# Side-chain swaps in a nanobody against a bacterial metal resistance protein

The target is a bacterial metal resistance protein.

Target sequence: MTEPHVHRSHPAIATRLRRAEGHLRRVIVMMEEGRPCVDLATQLQAVERAVAAAKRALIHDHIDHCVTGESPHDLNEIKALTRLL

Starting nanobody, numbered sequentially rather than by an antibody scheme: QVQLVESGGGLVQAGGSLRLSCAASGFLDDDDATGWYRQAPGKQRELVAAISSDDRTYYGDSVKGRFTISRGNAKNTVYLQMNSLSVEDTAVYYCARAFGGDELEPDEEEVLYWGQGTQVTVSS

Folding the sequences together gives this model.
């Protein structure tokens, strides 16, 4: 039997995550440099928001796929995803 | 503490021009990008223009050809030259700094520091 492949349609989400990854690495360097705590927390908040936005985009895209798919039928999966929001 | 201070806003007649400036102070990262956002009453805040640390620029479709973002001789100052203004440009304009990366168009969630905003009002 041929193996089914899930469509990979999230390049923008991955780009957003790569930016957050680079930003987090920069924050670690800032900690090593002894930057003030309020500056570090400001940086971390931006990283946290970027990761959260990527998570929301991923979940919304998957829910949209389930709703508009040929046979949307896994309500338990949709419920599980909405809890993660 | 990093502070961003906008100036240059005000009242101008349609067809006129204004130049906004954003002066940054405090312990800044040289790699940050600087952008201008605007928010009209009842609308969402939108990115208008941005400039990276290596002077790459971005413009929103509604302002291309009319607005120019540039960096001043003092590296912590960024300008927005606004020409051919119309009533639809009326908004509070915010200076913003965000982590620089490969992409010049940062999401609002990635903004590190906001200015207090400067009002631009275009009258007919």
């Amino acid at each position: 039997m041929t193996e089914p492949h899930v469509h990979r349609s999230h390049p923008a989400i991955a780009t957003r995550l790569r930016r957050a990854e680079g930003h987090l690495r920069r924050v670690i360097v800032m900690m090593e440099e002894g930057r003030p705590c309020v500056d570090l927390a400001t940086q971390l908040q931006a990283v946290e928001r970027a990761v959260a936005a990527a998570k929301r985009a991923l979940i919304h895209d998957h829910i949209d796929h389930c709703v508009t798919g040929e046979s949307p039928h896994d309500l338990n999966e949709i419920k599980a995803l909405t809890r993660l929001l | 503490q990093v502070q961003l201070v906008e100036s240059g806003g005000g009242l101008v007649q349609a067809g006129g021009s204004l130049r906004l400036s954003c002066a940054a102070s405090g312990f800044l990262d040289d790699d940050d990008a600087t952008g201008w956002y605007r928010q009209a009453p009842g609308k969402q805040r939108e990115l208008v223009a941005a400039i990276s640390s290596d002077d790459r620029t971005y413009y929103g479709d509604s302002v291309k050809g009319r607005f120019t973002i540039s960096r001043g001789n003092a590296k912590n100052t960024v300008y927005l030259q606004m020409n051919s203004l119309s009533v639809e440009d009326t908004a509070v304009y915010y200076c913003a700094r965000a982590f620089g990366g490969d992409e010049l168009e940062p999401d609002e969630e990635e903004v590190l520091y906001w200015g207090q905003g400067t009002q631009v009002t275009v009258s007919s």

Nothing here rests on measurement: every structure and every effect on binding is predicted.

## Step 1: E103D

With E103D, the binder's predicted association with the target seems to hold. Glu103, in the binder's CDR3 loop, lies against target Arg19 and makes a backbone hydrogen bond to it. Aspartate keeps the charge on a shorter side chain, but the variant's placement is too uncertain to compare contacts. The starting design remains the template, the best design so far, on which each step builds.

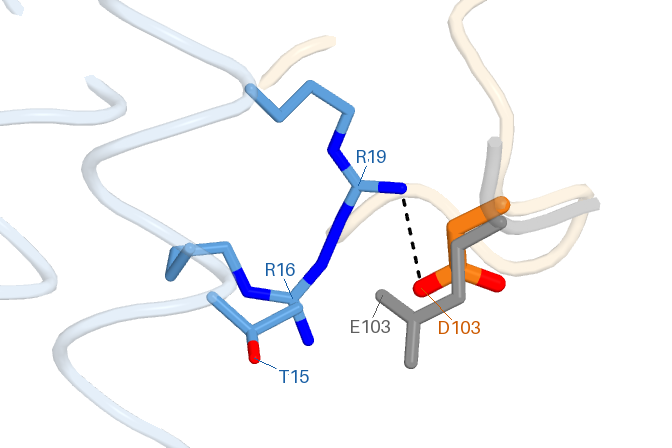
E103D, with the old side chain in gray, the new one in orange, and target Thr15, Arg16 and Arg19 in blue. Only one of the repeated predictions is pictured each time, with dashes for its possible hydrogen bonds; the description keeps to bonds found in a majority of the models.

## Step 2: E103Q and P106V

The E103Q/P106V variant's computed affinity is far higher than the template's. Binder residue 103 loses its charge and shifts from target Arg19 to Thr15, while Val106 rests against Arg19, which proline only grazed. Binder Glu110 gains contact with target Ala50, and binder Glu109 loses a backbone hydrogen bond to target Arg49. Valine may cover the arginine's hydrocarbon stem better, or free the loop from proline's constraint, but neither swap can be credited alone. Both enter the template.

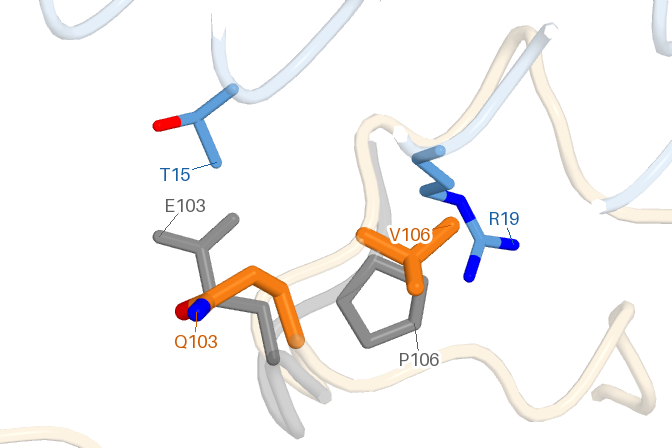
E103Q and P106V beside target Thr15 and Arg19.

## Step 3: D55G and E105D

In the D55G/E105D variant, modelled recognition of the target is about equal to the template's. Neither position 55 in CDR2 nor 105 in CDR3 keeps a lasting contact before or after, which may explain the tolerance. Binder Glu109 regains its backbone bond to target Arg49 without evident benefit. The template stays.

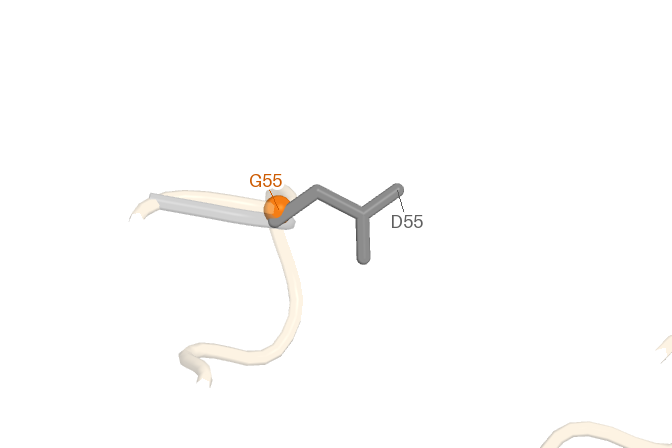
D55G, with no target residue near enough to draw.

## Step 4: D107E

After D107E, the binder is expected to roughly match the template in affinity. The longer acid preserves the salt bridge to target Arg16 and also leans against that residue. Contacts around target Arg19 reshuffle, and binder Glu109 loses its bridge to target Arg56. The swap is not kept.

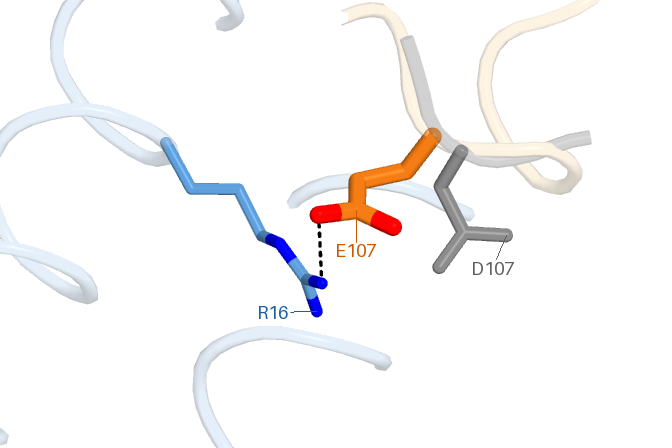
D107E beside target Arg16.

## Step 5: D107K

With D107K, predicted association deteriorates sharply. The swap puts a positive charge where binder Asp107 paired with target Arg16, and the variant has no reliable placement. Since glutamate is tolerated here, charge probably matters more than length. Asp107 stays.

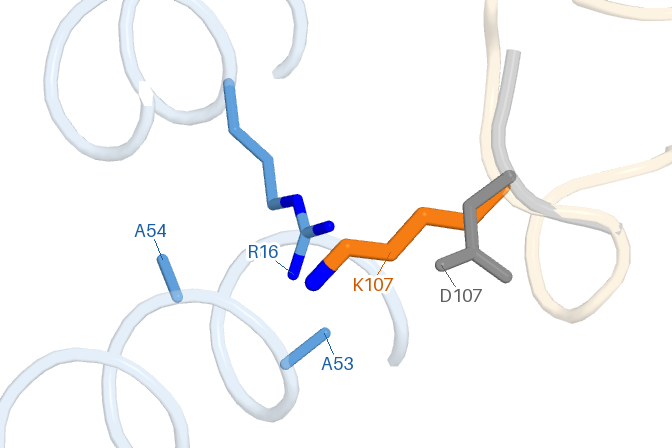
D107K laid onto the template's pose, with target Arg16, Ala53 and Ala54.

## Step 6: D29W and L112T

The D29W/L112T variant's computed affinity is lower than the template's. In CDR1, Trp29 lies against target Arg26 and Met30 but cannot reproduce aspartate's salt bridge to Arg26. In CDR3, the smaller Thr112 reaches only target Gln43, whereas leucine also covered Thr42. Binder Phe99 loses its backbone bond to target Arg19 too. New contacts, including a bridge from binder Asp32 to Arg26, apparently do not compensate. The blame cannot be divided, and both swaps are dropped.

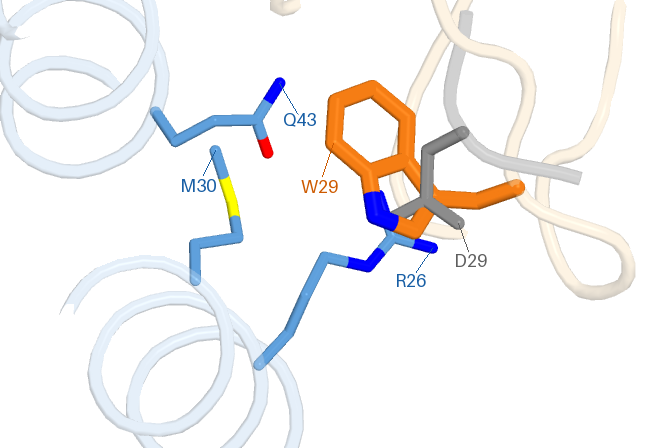
D29W with target Arg26, Met30 and Gln43.

## Step 7: G101Y

In the G101Y variant, modelled recognition is poorer than in the template. Neither residue at this CDR3 position holds onto the target, yet the neighbours suffer: binder Phe99 loses its backbone bond to target Arg19, and binder Gln103 and Val106 leave target Thr15 and Arg19, respectively. Glycine may allow a loop shape that tyrosine disfavours, and it stays.

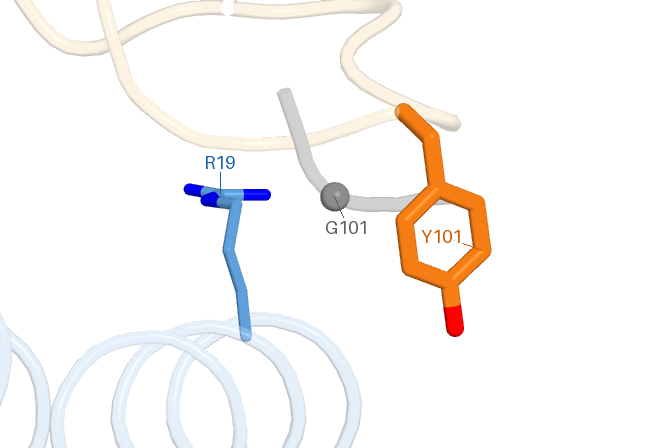
G101Y near target Arg19.

## Step 8: D29I and G101E

After D29I and G101E, the binder is expected to lose much affinity relative to the template. Isoleucine removes the acid that paired with target Arg26, while glutamate replaces the flexible glycine. Either could hurt, but the modelled complex is too doubtful to show new contacts. Neither is retained.

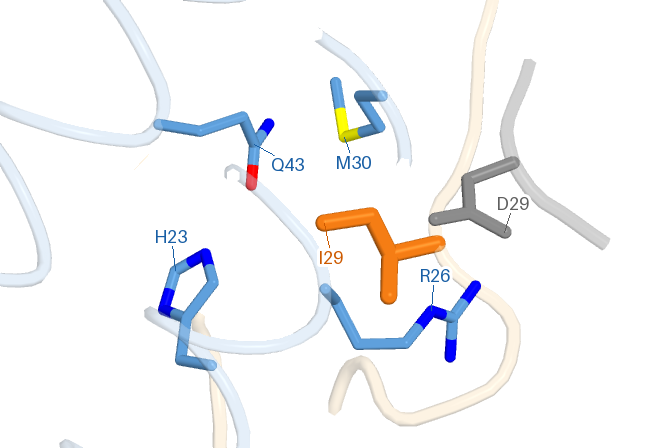
D29I with target His23, Arg26, Met30 and Gln43.

## Step 9: G101K

With G101K, predicted association seems to deteriorate. Lysine, like glycine, finds no stable partner, while binder Phe99 and Gln103 lose their packing against target Arg19 and Thr15, respectively. Aromatic, acidic and basic replacements all appear in poorer variants, suggesting that the loop needs glycine's small size or backbone freedom. The template is unchanged.

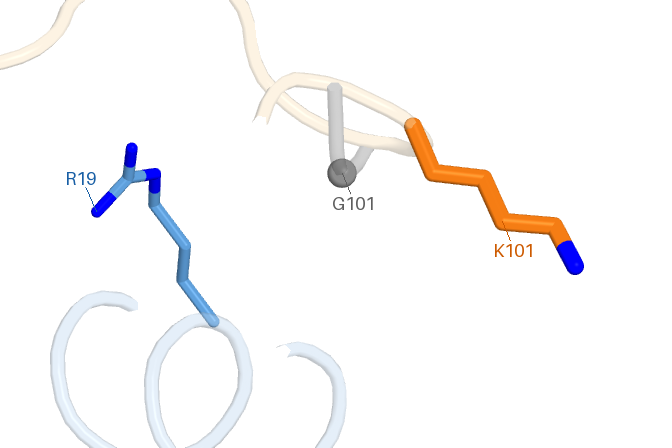
G101K near target Arg19.

## Step 10: F27W

The F27W variant's computed affinity is higher than the template's. Tryptophan keeps phenylalanine's contact with target Arg35 but gives up the adjacent Pro36. Elsewhere in CDR1, Asp29 switches its salt bridge from target Arg26 to Arg35, and binder Asp29 and Asp31 both settle against Arg26. The gain may come from this rearrangement as much as from the larger ring. Trp27 joins the template.

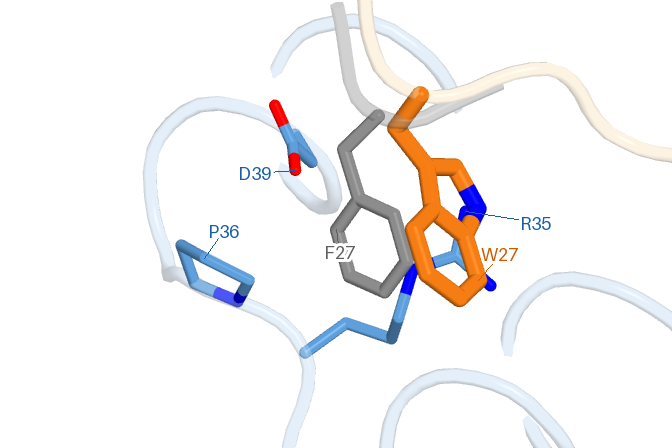
F27W beside target Arg35, Pro36 and Asp39.

## Step 11: E109W

In the E109W variant, modelled recognition is poorer than in the template. Tryptophan preserves this CDR3 position's packing and backbone bond with target Arg49, but loses the salt bridge to target Arg56. Binder Asp29 meanwhile regains its bridge to target Arg26. The cost could lie in the ring's bulk rather than the missing charge; the contacts do not settle it. The swap is discarded.

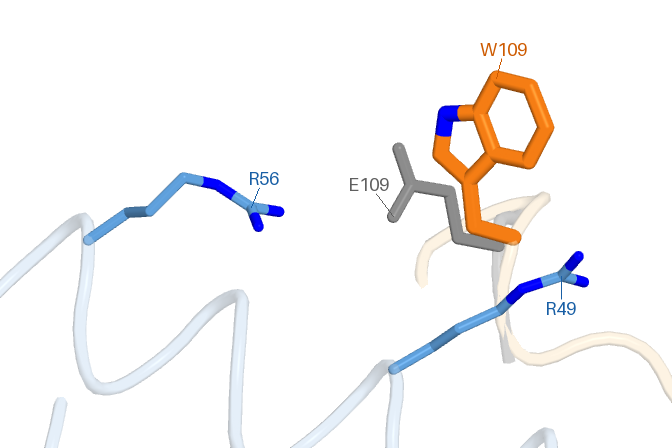
E109W beside target Arg49 and Arg56.

## Step 12: F99Q and L112Q

After F99Q and L112Q, the binder is expected to show a large loss in affinity. In the template, Phe99 spreads over target Arg19, Gly22, His23 and Arg26, while binder Leu112 covers target Thr42 and Gln43. Flexible, polar glutamines probably fit these helical surfaces less well than a ring and a branched hydrocarbon. The variant cannot be placed with confidence, nor the two effects separated. Both swaps are dropped.

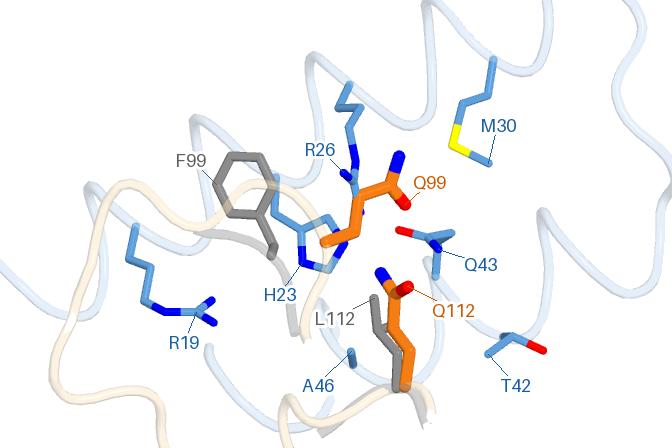
F99Q and L112Q laid onto the template's pose, with target residues including Arg19, His23, Arg26, Thr42 and Gln43.

## Step 13: W27F and A33N

With W27F and A33N, predicted association weakens. Binder Phe27 recovers its contact with target Pro36, but the CDR1 contacts gained in step 10 disappear. Position 33 has no consistent target partner as either residue. Reversing the earlier swap plausibly explains the loss, although asparagine may contribute. The template stands.

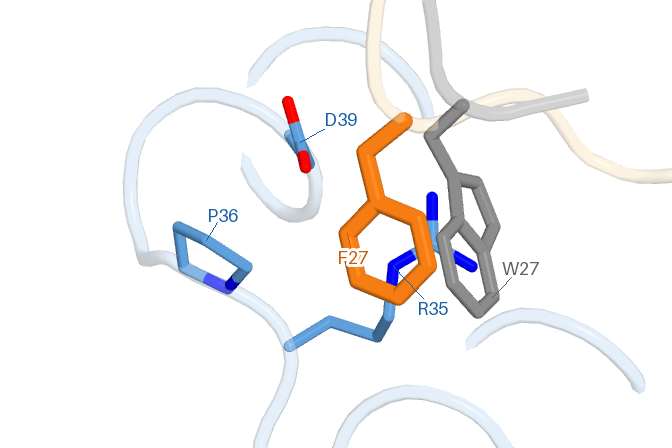
W27F beside target Arg35, Pro36 and Asp39.

## Step 14: D55G and Q103D

The D55G/Q103D variant's computed affinity is about the same as the template's. Binder position 55 again sits outside the interface, and Asp103 touches target Thr15 as glutamine did. Binder Phe99 loses its packing against target Arg19 at no evident net cost. Neither swap goes forward.

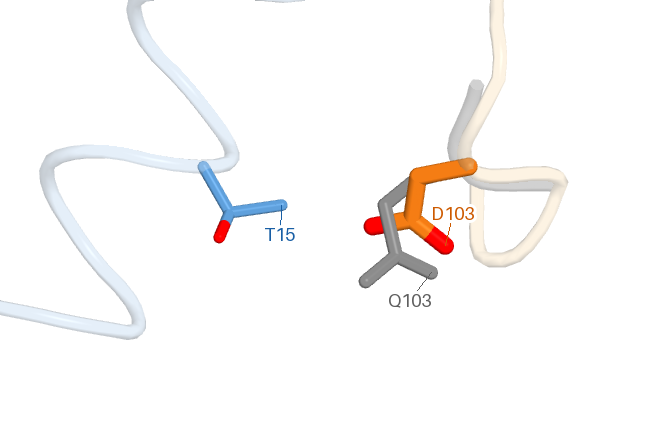
Q103D beside target Thr15.

## Step 15: V106Q and E110F

In the V106Q/E110F variant, modelled recognition is far poorer than in the template. Both original residues engage target Arg19: Val106 through nonpolar contact, and Glu110, which also touches target Ala50, through a salt bridge. Making the first polar and the second uncharged probably undermines both interactions, though there is no trustworthy placement to confirm this. Both swaps are rejected.

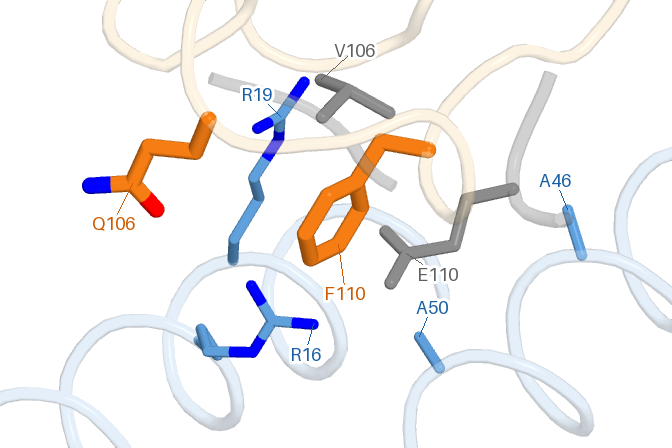
V106Q and E110F with target Arg16, Arg19, Ala46 and Ala50.

## Step 16: W27H and E109G

After W27H and E109G, the binder is expected to gain affinity over the template. Histidine's smaller ring still rests on target Arg35, and binder Gln1, in the framework, now reaches target Val38. Gly109 keeps the backbone bond to target Arg49 while giving up the packing there and the bridge to target Arg56. That bridge thus looks dispensable, which points toward bulk as the trouble in step 11. The contacts do not clearly explain the gain or assign it to one swap. Both enter the template.

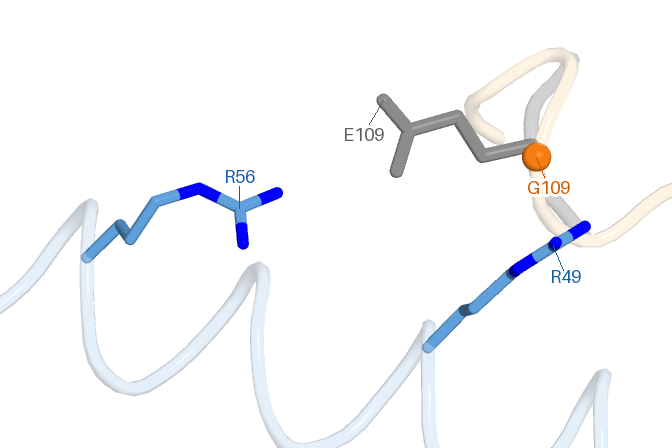
E109G beside target Arg49 and Arg56.

## Step 17: Q103D

With Q103D alone, predicted association seems to hold. Both side chains lie against target Thr15, so this contact apparently does not require a neutral amide, in agreement with step 14. Gln103 stays.

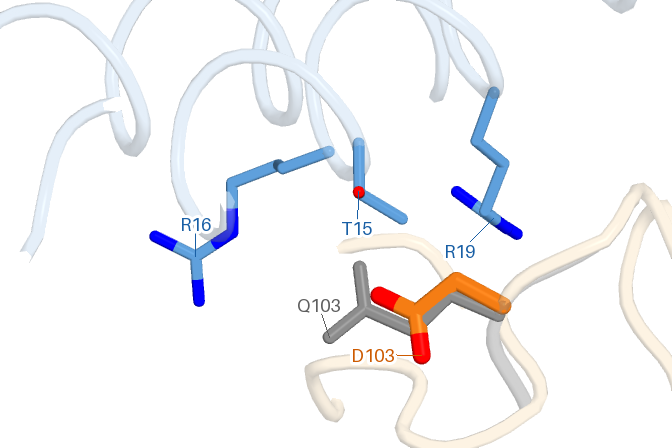
Q103D with target Thr15, Arg16 and Arg19.

## Step 18: D107E

The D107E variant's computed affinity is about level with the current template's. This time the longer acid trades target Arg16 for a salt bridge to target Arg56, and touches target Ala53. Exchanging one arginine partner for another plausibly leaves the balance even. Asp107 stays.

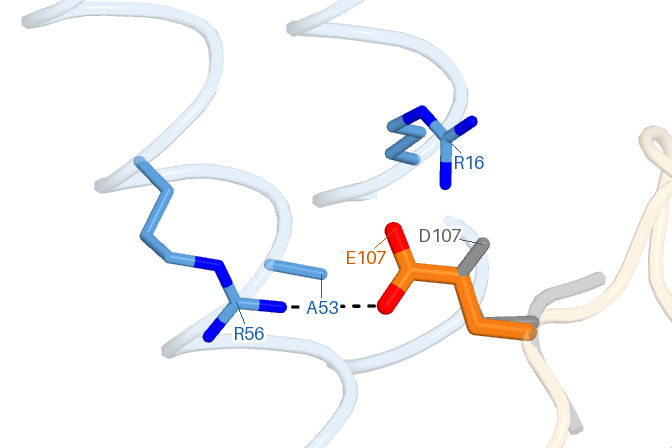
D107E with target Arg16, Ala53 and Arg56.

## What this target wants from a binder

The best design of the series is the template from step 16, which carries F27H, E103Q, P106V and E109G relative to the start. Its predicted binding is far better than the start's, and its interface is modelled with moderate confidence.

Its sequence: QVQLVESGGGLVQAGGSLRLSCAASGHLDDDDATGWYRQAPGKQRELVAAISSDDRTYYGDSVKGRFTISRGNAKNTVYLQMNSLSVEDTAVYYCARAFGGDQLEVDEGEVLYWGQGTQVTVSS

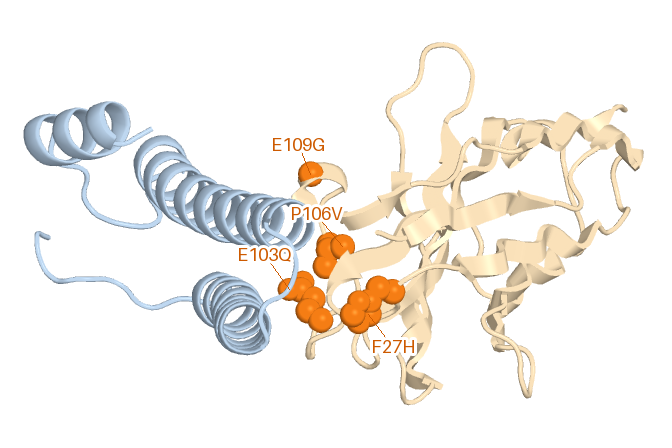
The whole final complex, with the target in pale blue, the binder in pale orange, and side chains that differ from the start as orange spheres.

The predictions favor a binder that meets this arginine-rich, mostly helical surface with both acids and nonpolar side chains. In CDR3, that means an aromatic Phe99 across target Arg19, Gly22, His23 and Arg26, nonpolar Val106 and acidic Glu110 at target Arg19, and Leu112 over target Thr42 and Gln43, although the evidence for these four comes from paired swaps. Either acid serves at binder position 107. In CDR1, the favored designs put tryptophan or histidine at 27 against target Arg35, with acids at 29, 31 and 32 facing target Arg26 and Arg35.

Binder positions 55, 103 and 105 appear tolerant of the swaps tried, and 109 can keep its backbone bond with no side chain at all. The predictions argue against a positive charge at 107, a bulky ring at 109, replacing Gly101, or making the nonpolar contact residues polar.